# Substitutions in a minibinder against a DksA/TraR zinc finger protein

A phenylalanine on a loop was the lone aromatic residue in an otherwise largely helical, arginine-rich site on the target, a bacterial DksA/TraR C4-type zinc finger domain-containing protein. A helical minibinder of 71 residues was modified against this site, each step being compared with the best design so far, the incumbent. All structures and effects described here were predicted by modelling, and none was measured in an experiment.

Target sequence: MPEALTEDEIGVLQRSLLALAEELRSLLSSSQEGARPVDLDEPIGRLSRMDAMQQQSMLRANRVSAQMRLRQAEAAMRRFELDEYGICVECGEDVGFARLEARPEAPFCLQCQSLRESRNT

Starting binder sequence: MSAKELVLLIRKILAEIDDKEIFFRKEERYLYAIEDFIDENNVSLEEQEEVYEIFREIAENGEERFAEMEQ

Structure prediction before any mutation:
């Protein structure tokens, strides 16, 4: 069962969360040019244009993921300010160190996260 | 209603909140509601990117507004 975070665990997770947010900000800053639409009027080769469009699609997907995680990380940092970090936003139970070590931005415990996710198509 | 229309409505709602704690608690809950909407409606990656950028702007403007109130 998840337990409340110790003071040492809080310190580790706070440093991890700050590092994650900085990494995500850097990723978003460095990828912005590559995610722009391909300029089809520029004289480039046919295969090179197709490769550029594939790269744009992958960079856009990576940016969307990073945007989502950054917003979650910023929300998690505000929970530190309120002394609420490590508490599931939905049910109020402890999220637990193991989950937060993997996903320091996570707002939900595993049980609530599972309830939110679709299992069938 | 599109995901962009929804987030612009959320921005209007949040703009009326003058309490910092209430503002950011509601902004966080709206973020999760938008994530659910995106998943349920197969929103395009382009629109997802716009939506998350608008959320980022909402949070930044909120932080600036409430920081000025403290000065």
């Amino acid at each position: 069962m998840p337990e409340a975070l110790t003071e040492d665990e809080i310190g580790v997770l706070q440093r991890s969360l700050l590092a994650l947010a900085e990494e995500l900000r850097s990723l978003l800053s460095s990828s912005q040019e590559g995610a722009r639409p391909v300029d089809l009027d520029e004289p480039i080769g046919r295969l090179s244009r197709m490769d550029a469009m594939q790269q744009q699609s992958m960079l856009r997907a990576n940016r969307v993921s990073a945007q989502m995680r950054l917003r979650q990380a910023e929300a998690a940092m505000r929970r530190f300010e309120l002394d609420e970090y490590g508490i599931c936003v939905e049910c109020g139970e402890d999220v637990g160190f193991a989950r937060l070590e993997a996903r320091p931005e996570a707002p939900f415990c595993l049980q609530c996260q599972s309830l939110r996710e679709s299992r069938n198509t | 209603m599109s995901a962009k229309e929804l987030v612009l409505l959320i921005r209007k709602i949040l703009a009326e909140i003058d309490d910092k704690e209430i503002f950011f608690r509601k902004e966080e809950r709206y973020l999760y509601a938008i994530e659910d909407f995106i998943d349920e409606n197969n929103v395009s990656l382009e629109e997802q990117e716009e939506v998350y950028e608008i959320f980022r702007e909402i949070a930044e403007n909120g932080e600036e507004r409430f920081a000025e109130m403290e000065q």

## Step 1: phenylalanine in place of Leu9 and Asp36, aspartate in place of Glu46

On the binder, Asp36 (helix 2) formed a salt bridge with target Arg116, Glu46 (helix 3) grazed target Arg60, and Leu9 (helix 1) had no lasting target contact. The variant came out far behind in the prediction. It could not be placed reliably on the target, and no single substitution could be blamed.

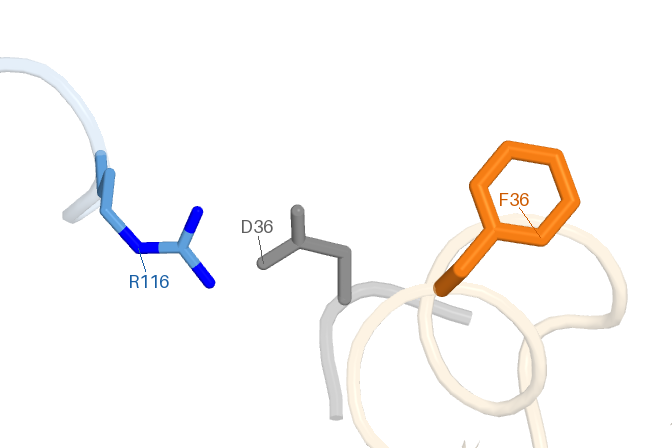
Phenylalanine (orange) in place of Asp36 (gray) beside target Arg116 (blue), with the variant laid onto the earlier pose. Dashes in these pictures mark polar contacts in a single prediction; the text follows the consensus of the predictions, so the two can differ.

## Step 2: alanine in place of Arg29

Binder Arg29, on helix 2, only brushed target Val89. Predicted binding was essentially unchanged, and the starting design stayed. Alanine made no persistent contact, and a hydrogen bond from binder Glu35 to target Gln72 disappeared, suggesting that neither interaction contributed much here.

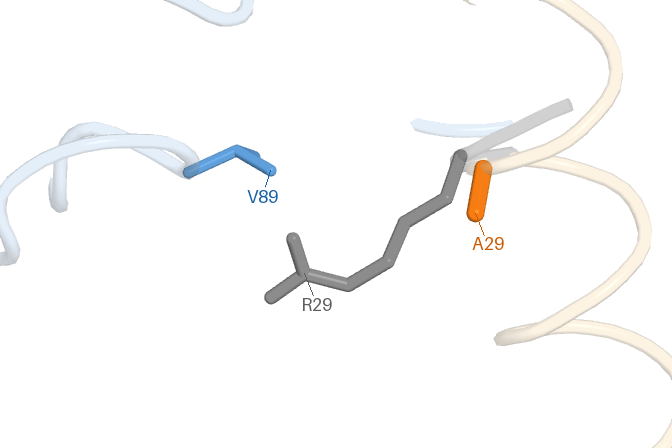
Alanine in place of Arg29, near target Val89.

## Step 3: tryptophan in place of Glu49

From helix 3, binder Glu49 formed salt bridges with target Arg60 and Arg63 and a backbone hydrogen bond to target Gln67. The modelled interaction got weaker. Tryptophan lay against target Arg63 and Val64, and binder Glu53 gained a hydrogen bond to Gln67, but these apparently did not repay the lost charge pairs.

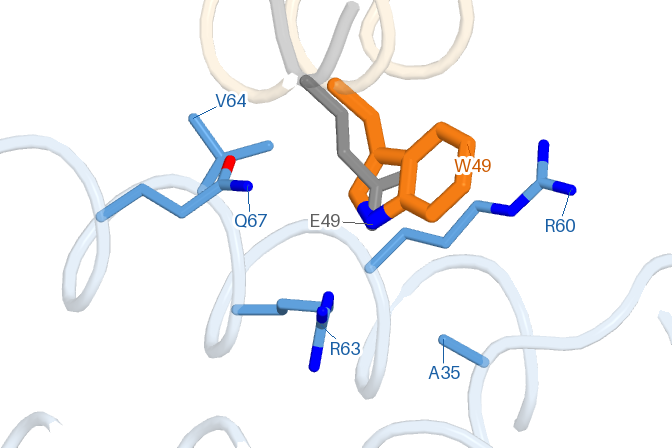
Tryptophan in place of Glu49, with target Arg60, Arg63, Val64 and Gln67.

## Step 4: glutamine in place of Phe24, lysine in place of Arg25, phenylalanine in place of Tyr32

Along binder helix 2, Phe24 rested on target Arg78, Arg25 paired with target Glu84, and Tyr32 covered target Pro107 and Phe108. The result was a much poorer predicted binder, with no dependable pose. Although two substitutions were conservative, their effects could not be separated from the third.

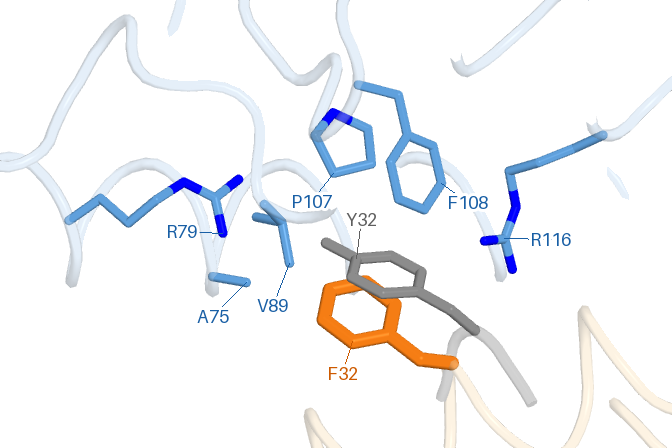
Phenylalanine in place of Tyr32, near target Val89, Pro107 and Phe108.

## Step 5: valine in place of Glu21, aspartate in place of Phe24, tryptophan in place of Tyr32

Binder Glu21, also on helix 2, touched target Leu82 and lay near the like charge of target Glu84; Phe24 and Tyr32 had the contacts just described. The combination was predicted to destabilize the complex severely. No credible arrangement emerged, so any benefit of removing the charge repulsion was hidden.

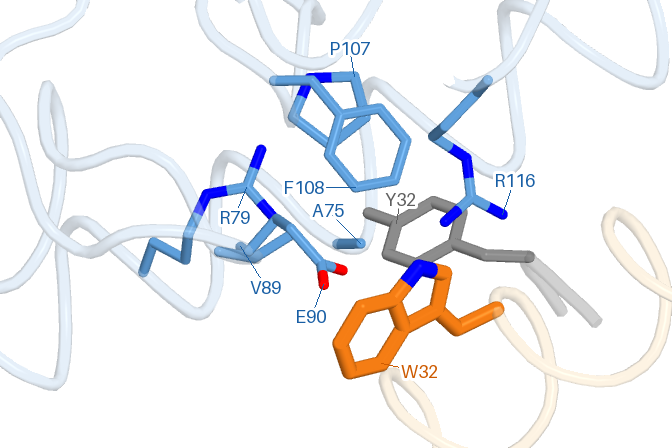
Tryptophan in place of Tyr32, near target Arg79, Val89, Pro107 and Phe108.

## Step 6: arginine in place of Glu35

Binder Glu35, on helix 2, leaned on target Met68 and hydrogen-bonded to target Gln72. Reversing its charge was predicted to impair binding greatly. The pose became uncertain, plausibly because another positive charge was unwelcome among the target's arginines.

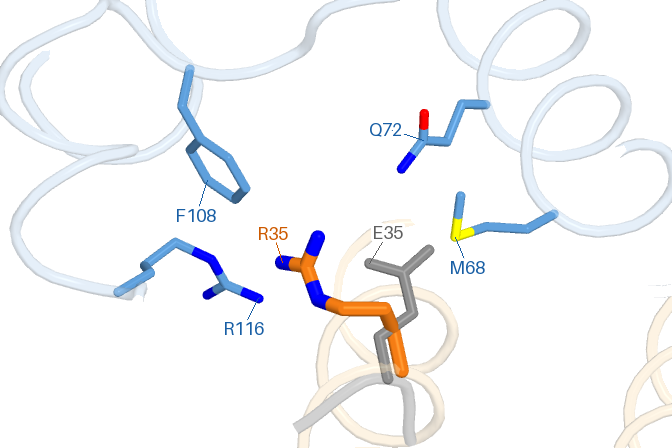
Arginine in place of Glu35, laid onto the earlier pose near target Met68, Gln72, Phe108 and Arg116.

## Step 7: isoleucine in place of Phe24

The ring of binder Phe24 lay against target Arg78. Isoleucine came out far ahead in the prediction and was carried forward in a new incumbent. It kept the Arg78 contact, while binder Glu49 gained packing against target Val64. A compact, branched hydrophobe may have seated the helix better, though the contacts hardly explained so large a gain.

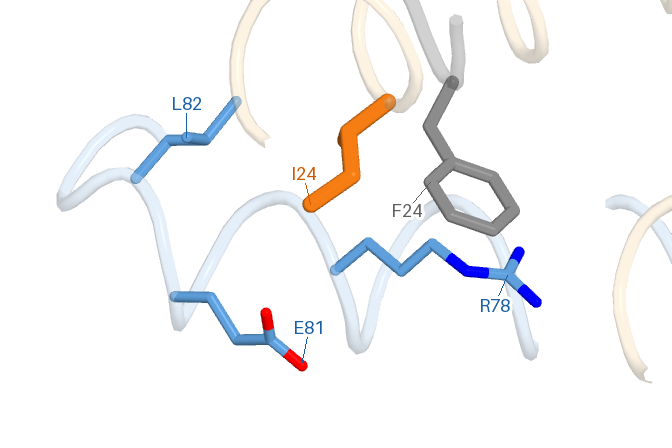
Isoleucine in place of Phe24, with target Arg78, Glu81 and Leu82.

## Step 8: tyrosine in place of Glu27 and Ala59, phenylalanine in place of Asp36

In the new incumbent, Glu27 (helix 2) paired with target Arg78, which Ala59 (helix 3) just reached, and Asp36 paired with target Arg116 and Arg119. The modelled interaction got much weaker, leaving no trustworthy pose. Exchanging two acids for aromatics probably sacrificed their salt bridges.

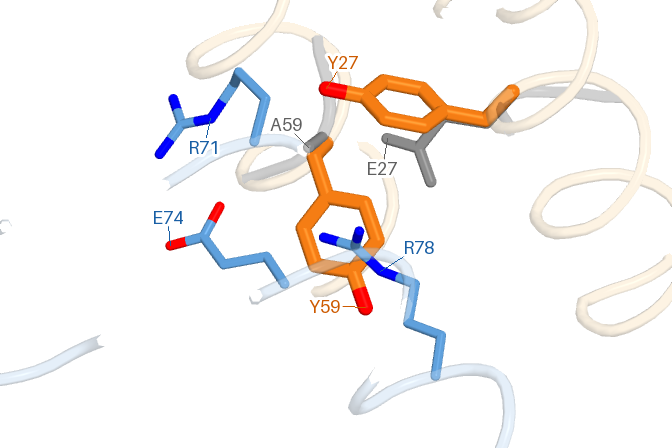
Tyrosine in place of Ala59 and Glu27, laid onto the earlier pose near target Arg71, Glu74 and Arg78.

## Step 9: phenylalanine in place of Asp36

Binder Asp36, the partner of target Arg116 and Arg119, was now changed alone. This variant fell far behind in the prediction and had no settled placement. A bulky ring unable to form salt bridges was thus enough for a large loss, and may have contributed in steps 1 and 8.

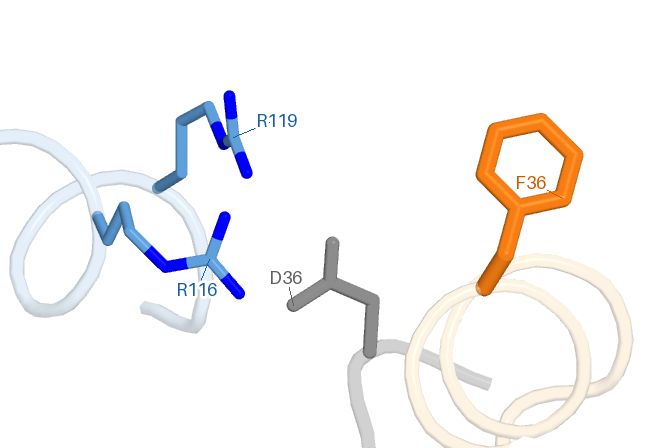
Phenylalanine in place of Asp36, laid onto the earlier pose beside target Arg116 and Arg119.

## Step 10: aspartate in place of Leu31

Binder Leu31, on helix 2, lay along target Arg71. Aspartate made a far poorer predicted binder, whose position was unresolved. The leucine probably used the arginine's hydrocarbon stem, where a short acid would be costly to bury despite the nearby positive charge.

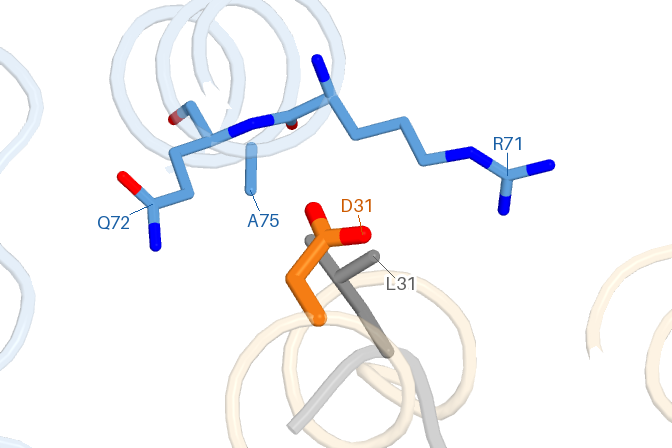
Aspartate in place of Leu31, with target Arg71, Gln72 and Ala75.

## Step 11: tyrosine in place of Glu27, aspartate in place of Glu46, serine in place of Glu49

Binder Glu27 paired with target Arg78, Glu46 skimmed target Arg60, and Glu49 bridged target Arg60 and Arg63 while touching Val64. Together the substitutions were predicted to impair binding severely. No reliable complex was obtained, and the removal of two salt-bridging acids was a likely cause.

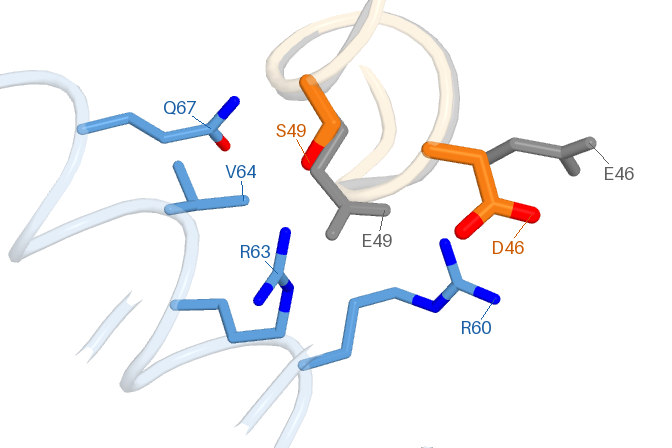
Serine in place of Glu49 and aspartate in place of Glu46, laid onto the earlier pose near target Arg60, Arg63 and Val64.

## Step 12: aspartate in place of Ile24

Binder Ile24 rested against target Arg78. With aspartate, the modelled interaction became much weaker and the pose indefinite. This position apparently needed nonpolar surface, and nearby target Glu81 may also have repelled an acid.

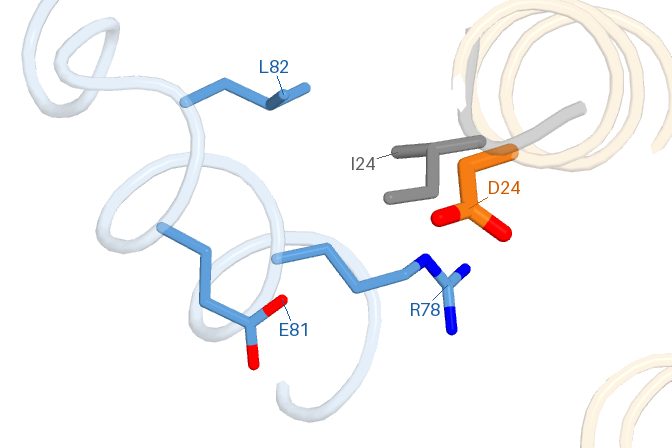
Aspartate in place of Ile24, with target Arg78, Glu81 and Leu82.

## Step 13: histidine in place of Glu28, alanine in place of Arg29, aspartate in place of Glu53

Binder Glu28 (helix 2) touched target Ala75 and paired with target Arg79. In this incumbent Arg29 lay against target Val89 and hydrogen-bonded to its backbone, while Glu53 (helix 3) grazed target Gln67. The prediction put the variant far behind.

Histidine met target Ala75, Ala76 and Pro107 and hydrogen-bonded to target Arg79 and the Glu105 backbone; alanine reached target Phe108. These gains were perhaps outweighed by losses that included the salt bridges to target Arg79 and Arg63.

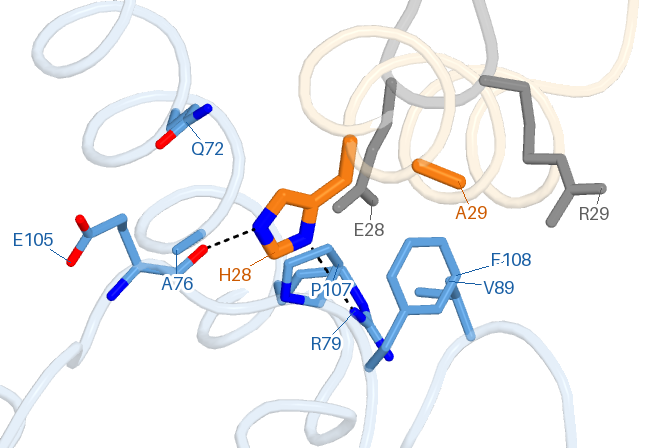
Histidine in place of Glu28 and alanine in place of Arg29, with target Arg79, Val89, Glu105, Pro107 and Phe108.

## Step 14: valine in place of Asp36

Binder Asp36 held salt bridges to target Arg116 and Arg119. Valine was predicted to destabilize the complex greatly, and made only glancing contact with target Arg116 and Asn120. Since small and large hydrophobes had both fared badly, lost charge seemed a better explanation than bulk.

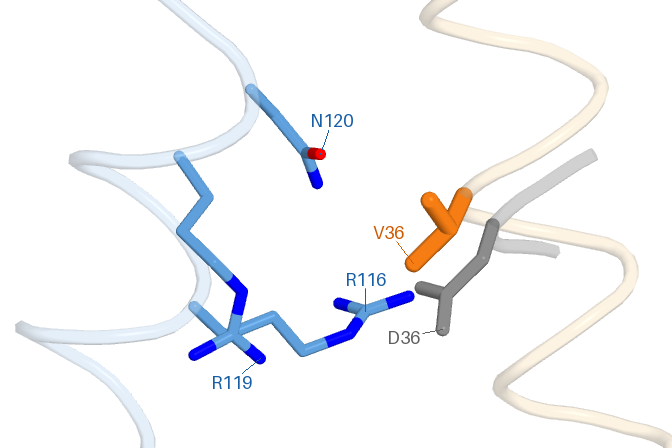
Valine in place of Asp36, with target Arg116, Arg119 and Asn120.

## Step 15: tryptophan in place of Glu27, serine in place of Glu49, glutamine in place of Arg56

Binder Glu27 paired with target Arg78 and Glu49 with target Arg60 and Arg63, while Arg56 (helix 3) lay against target Arg71. A much poorer predicted binder resulted, lacking a convincing pose. It had lost the same two acids as in step 11, which implicated them without isolating either.

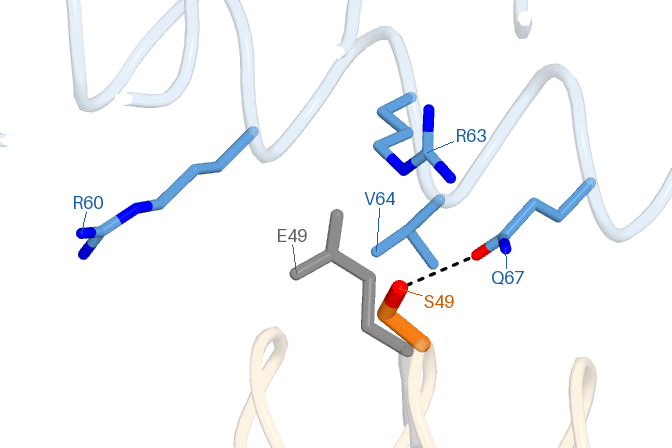
Serine in place of Glu49, with target Arg60, Arg63, Val64 and Gln67.

## Step 16: tyrosine in place of Arg25, valine in place of Tyr32, phenylalanine in place of Tyr52

Binder Arg25 touched target Leu82 and paired with Glu84. Binder Tyr32 hydrogen-bonded to target Arg79 and covered Val89, Pro107 and Phe108, and binder Tyr52 (helix 3) spanned target Val64, Gln67 and Met68. The modelled interaction weakened sharply. Without a secure pose, the loss could not be apportioned.

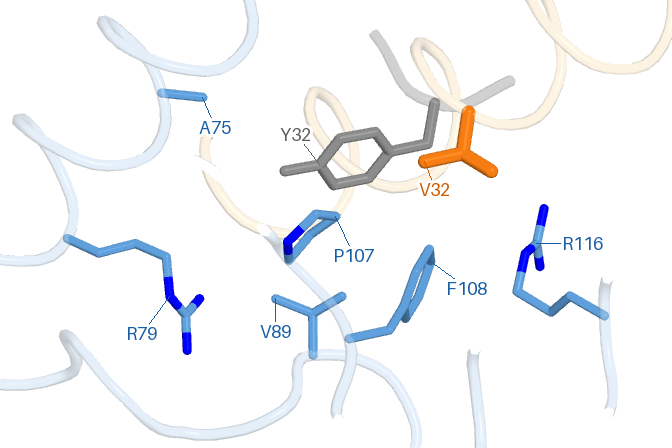
Valine in place of Tyr32, near target Arg79, Val89, Pro107 and Phe108.

## Step 17: arginine in place of Tyr32

Binder Tyr32, bonded to target Arg79 and lying on the nonpolar loop patch around target Phe108, was next changed alone. Arginine came out behind in the prediction. The binder shifted to a different pose in which the new residue found no steady partner, suggesting that the patch preferred a hydrophobic side chain.

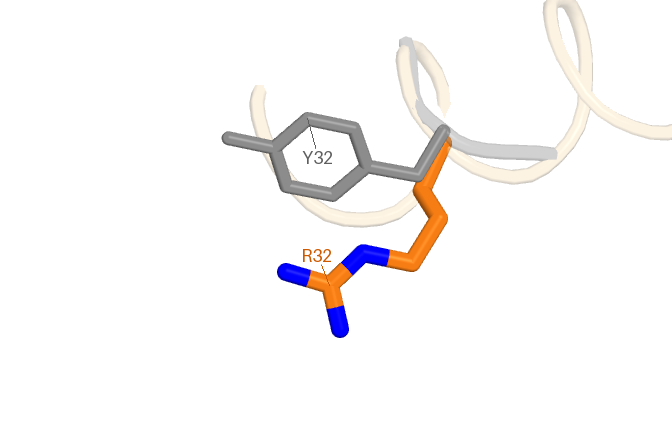
Arginine in place of Tyr32, with the old binder laid onto the new pose and no target residue close enough to draw.

## Step 18: methionine in place of Glu35

In the incumbent, Glu35 hydrogen-bonded to target Gln72. Methionine was predicted to improve binding and was retained alongside Ile24. It packed against target Met68 and Gln72, and binder Tyr32 gained contacts with target Gln72 and Arg116. A flexible nonpolar chain seemed to suit this spot better than either charge.

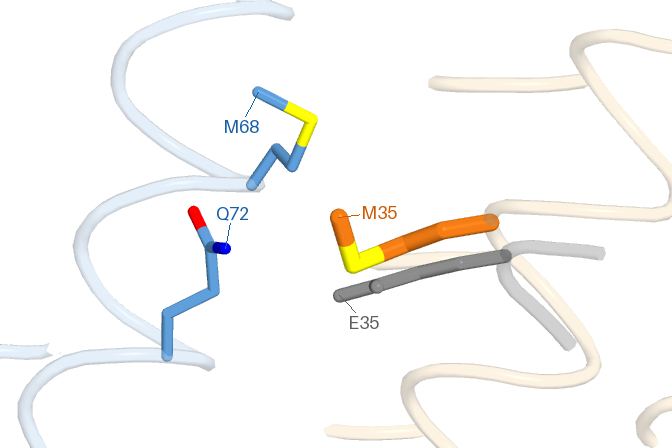
Methionine in place of Glu35, with target Met68 and Gln72.

## Step 19: glutamate in place of Ile22, methionine in place of Glu28, isoleucine in place of Tyr32

On binder helix 2, Ile22 had no regular target contact, Glu28 touched target Ala75 and paired with Arg79, and Tyr32 engaged target Gln72, Pro107, Phe108 and Arg116. The set was predicted to stabilize the complex and was kept.

Methionine reached target Ala75, Ala76, Val89 and Pro107, and isoleucine covered target Val89, Pro107 and Phe108. Broader nonpolar packing may have outweighed the lost salt bridge, although no substitution could be credited alone. Binder Glu22 made no steady contact.

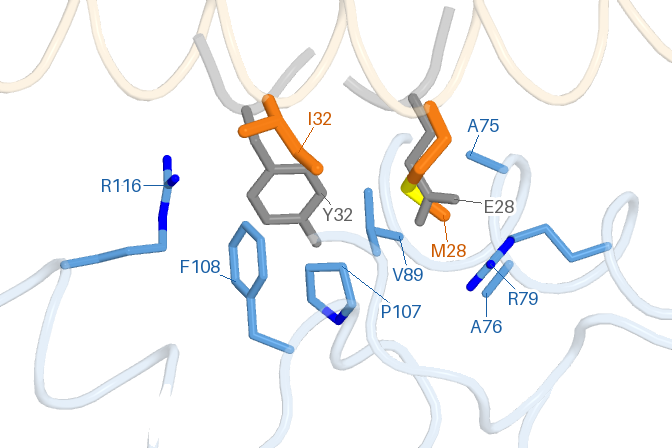
Methionine in place of Glu28 and isoleucine in place of Tyr32, with target Ala75, Ala76, Val89, Pro107 and Phe108.

## The final design and the preferences of the site

The best design came from step 19. It carried Glu22, Ile24, Met28, Ile32 and Met35, and was a far better predicted binder than the start, with a confidently modelled interface.

Final binder sequence: MSAKELVLLIRKILAEIDDKEEFIRKEMRYLIAIMDFIDENNVSLEEQEEVYEIFREIAENGEERFAEMEQ

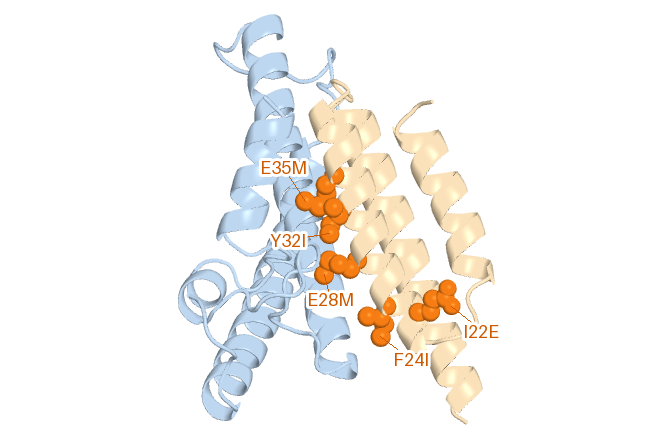
The final complex, with the target pale blue, the binder pale orange and side chains that differ from the start as orange spheres.

The predictions favored a nonpolar stripe along binder helix 2: isoleucine at 24 against target Arg78, leucine at 31 against target Arg71, and methionine at 35 against target Met68. Binder Met28 and Ile32, supported only as part of a combination, extended it over the target's loop patch. On helix 3, Leu45 and Tyr52 packed around target Val64, though neither was tested alone.

Around this stripe, the predictions favored acids facing target arginines, most clearly binder Asp36 at Arg116 and binder Glu49 at Arg60 and Arg63, and less certainly binder Glu27 at Arg78. They disfavored hydrophobes at 36, tryptophan at 49, aspartate at 24 or 31, and arginine at 32 or 35.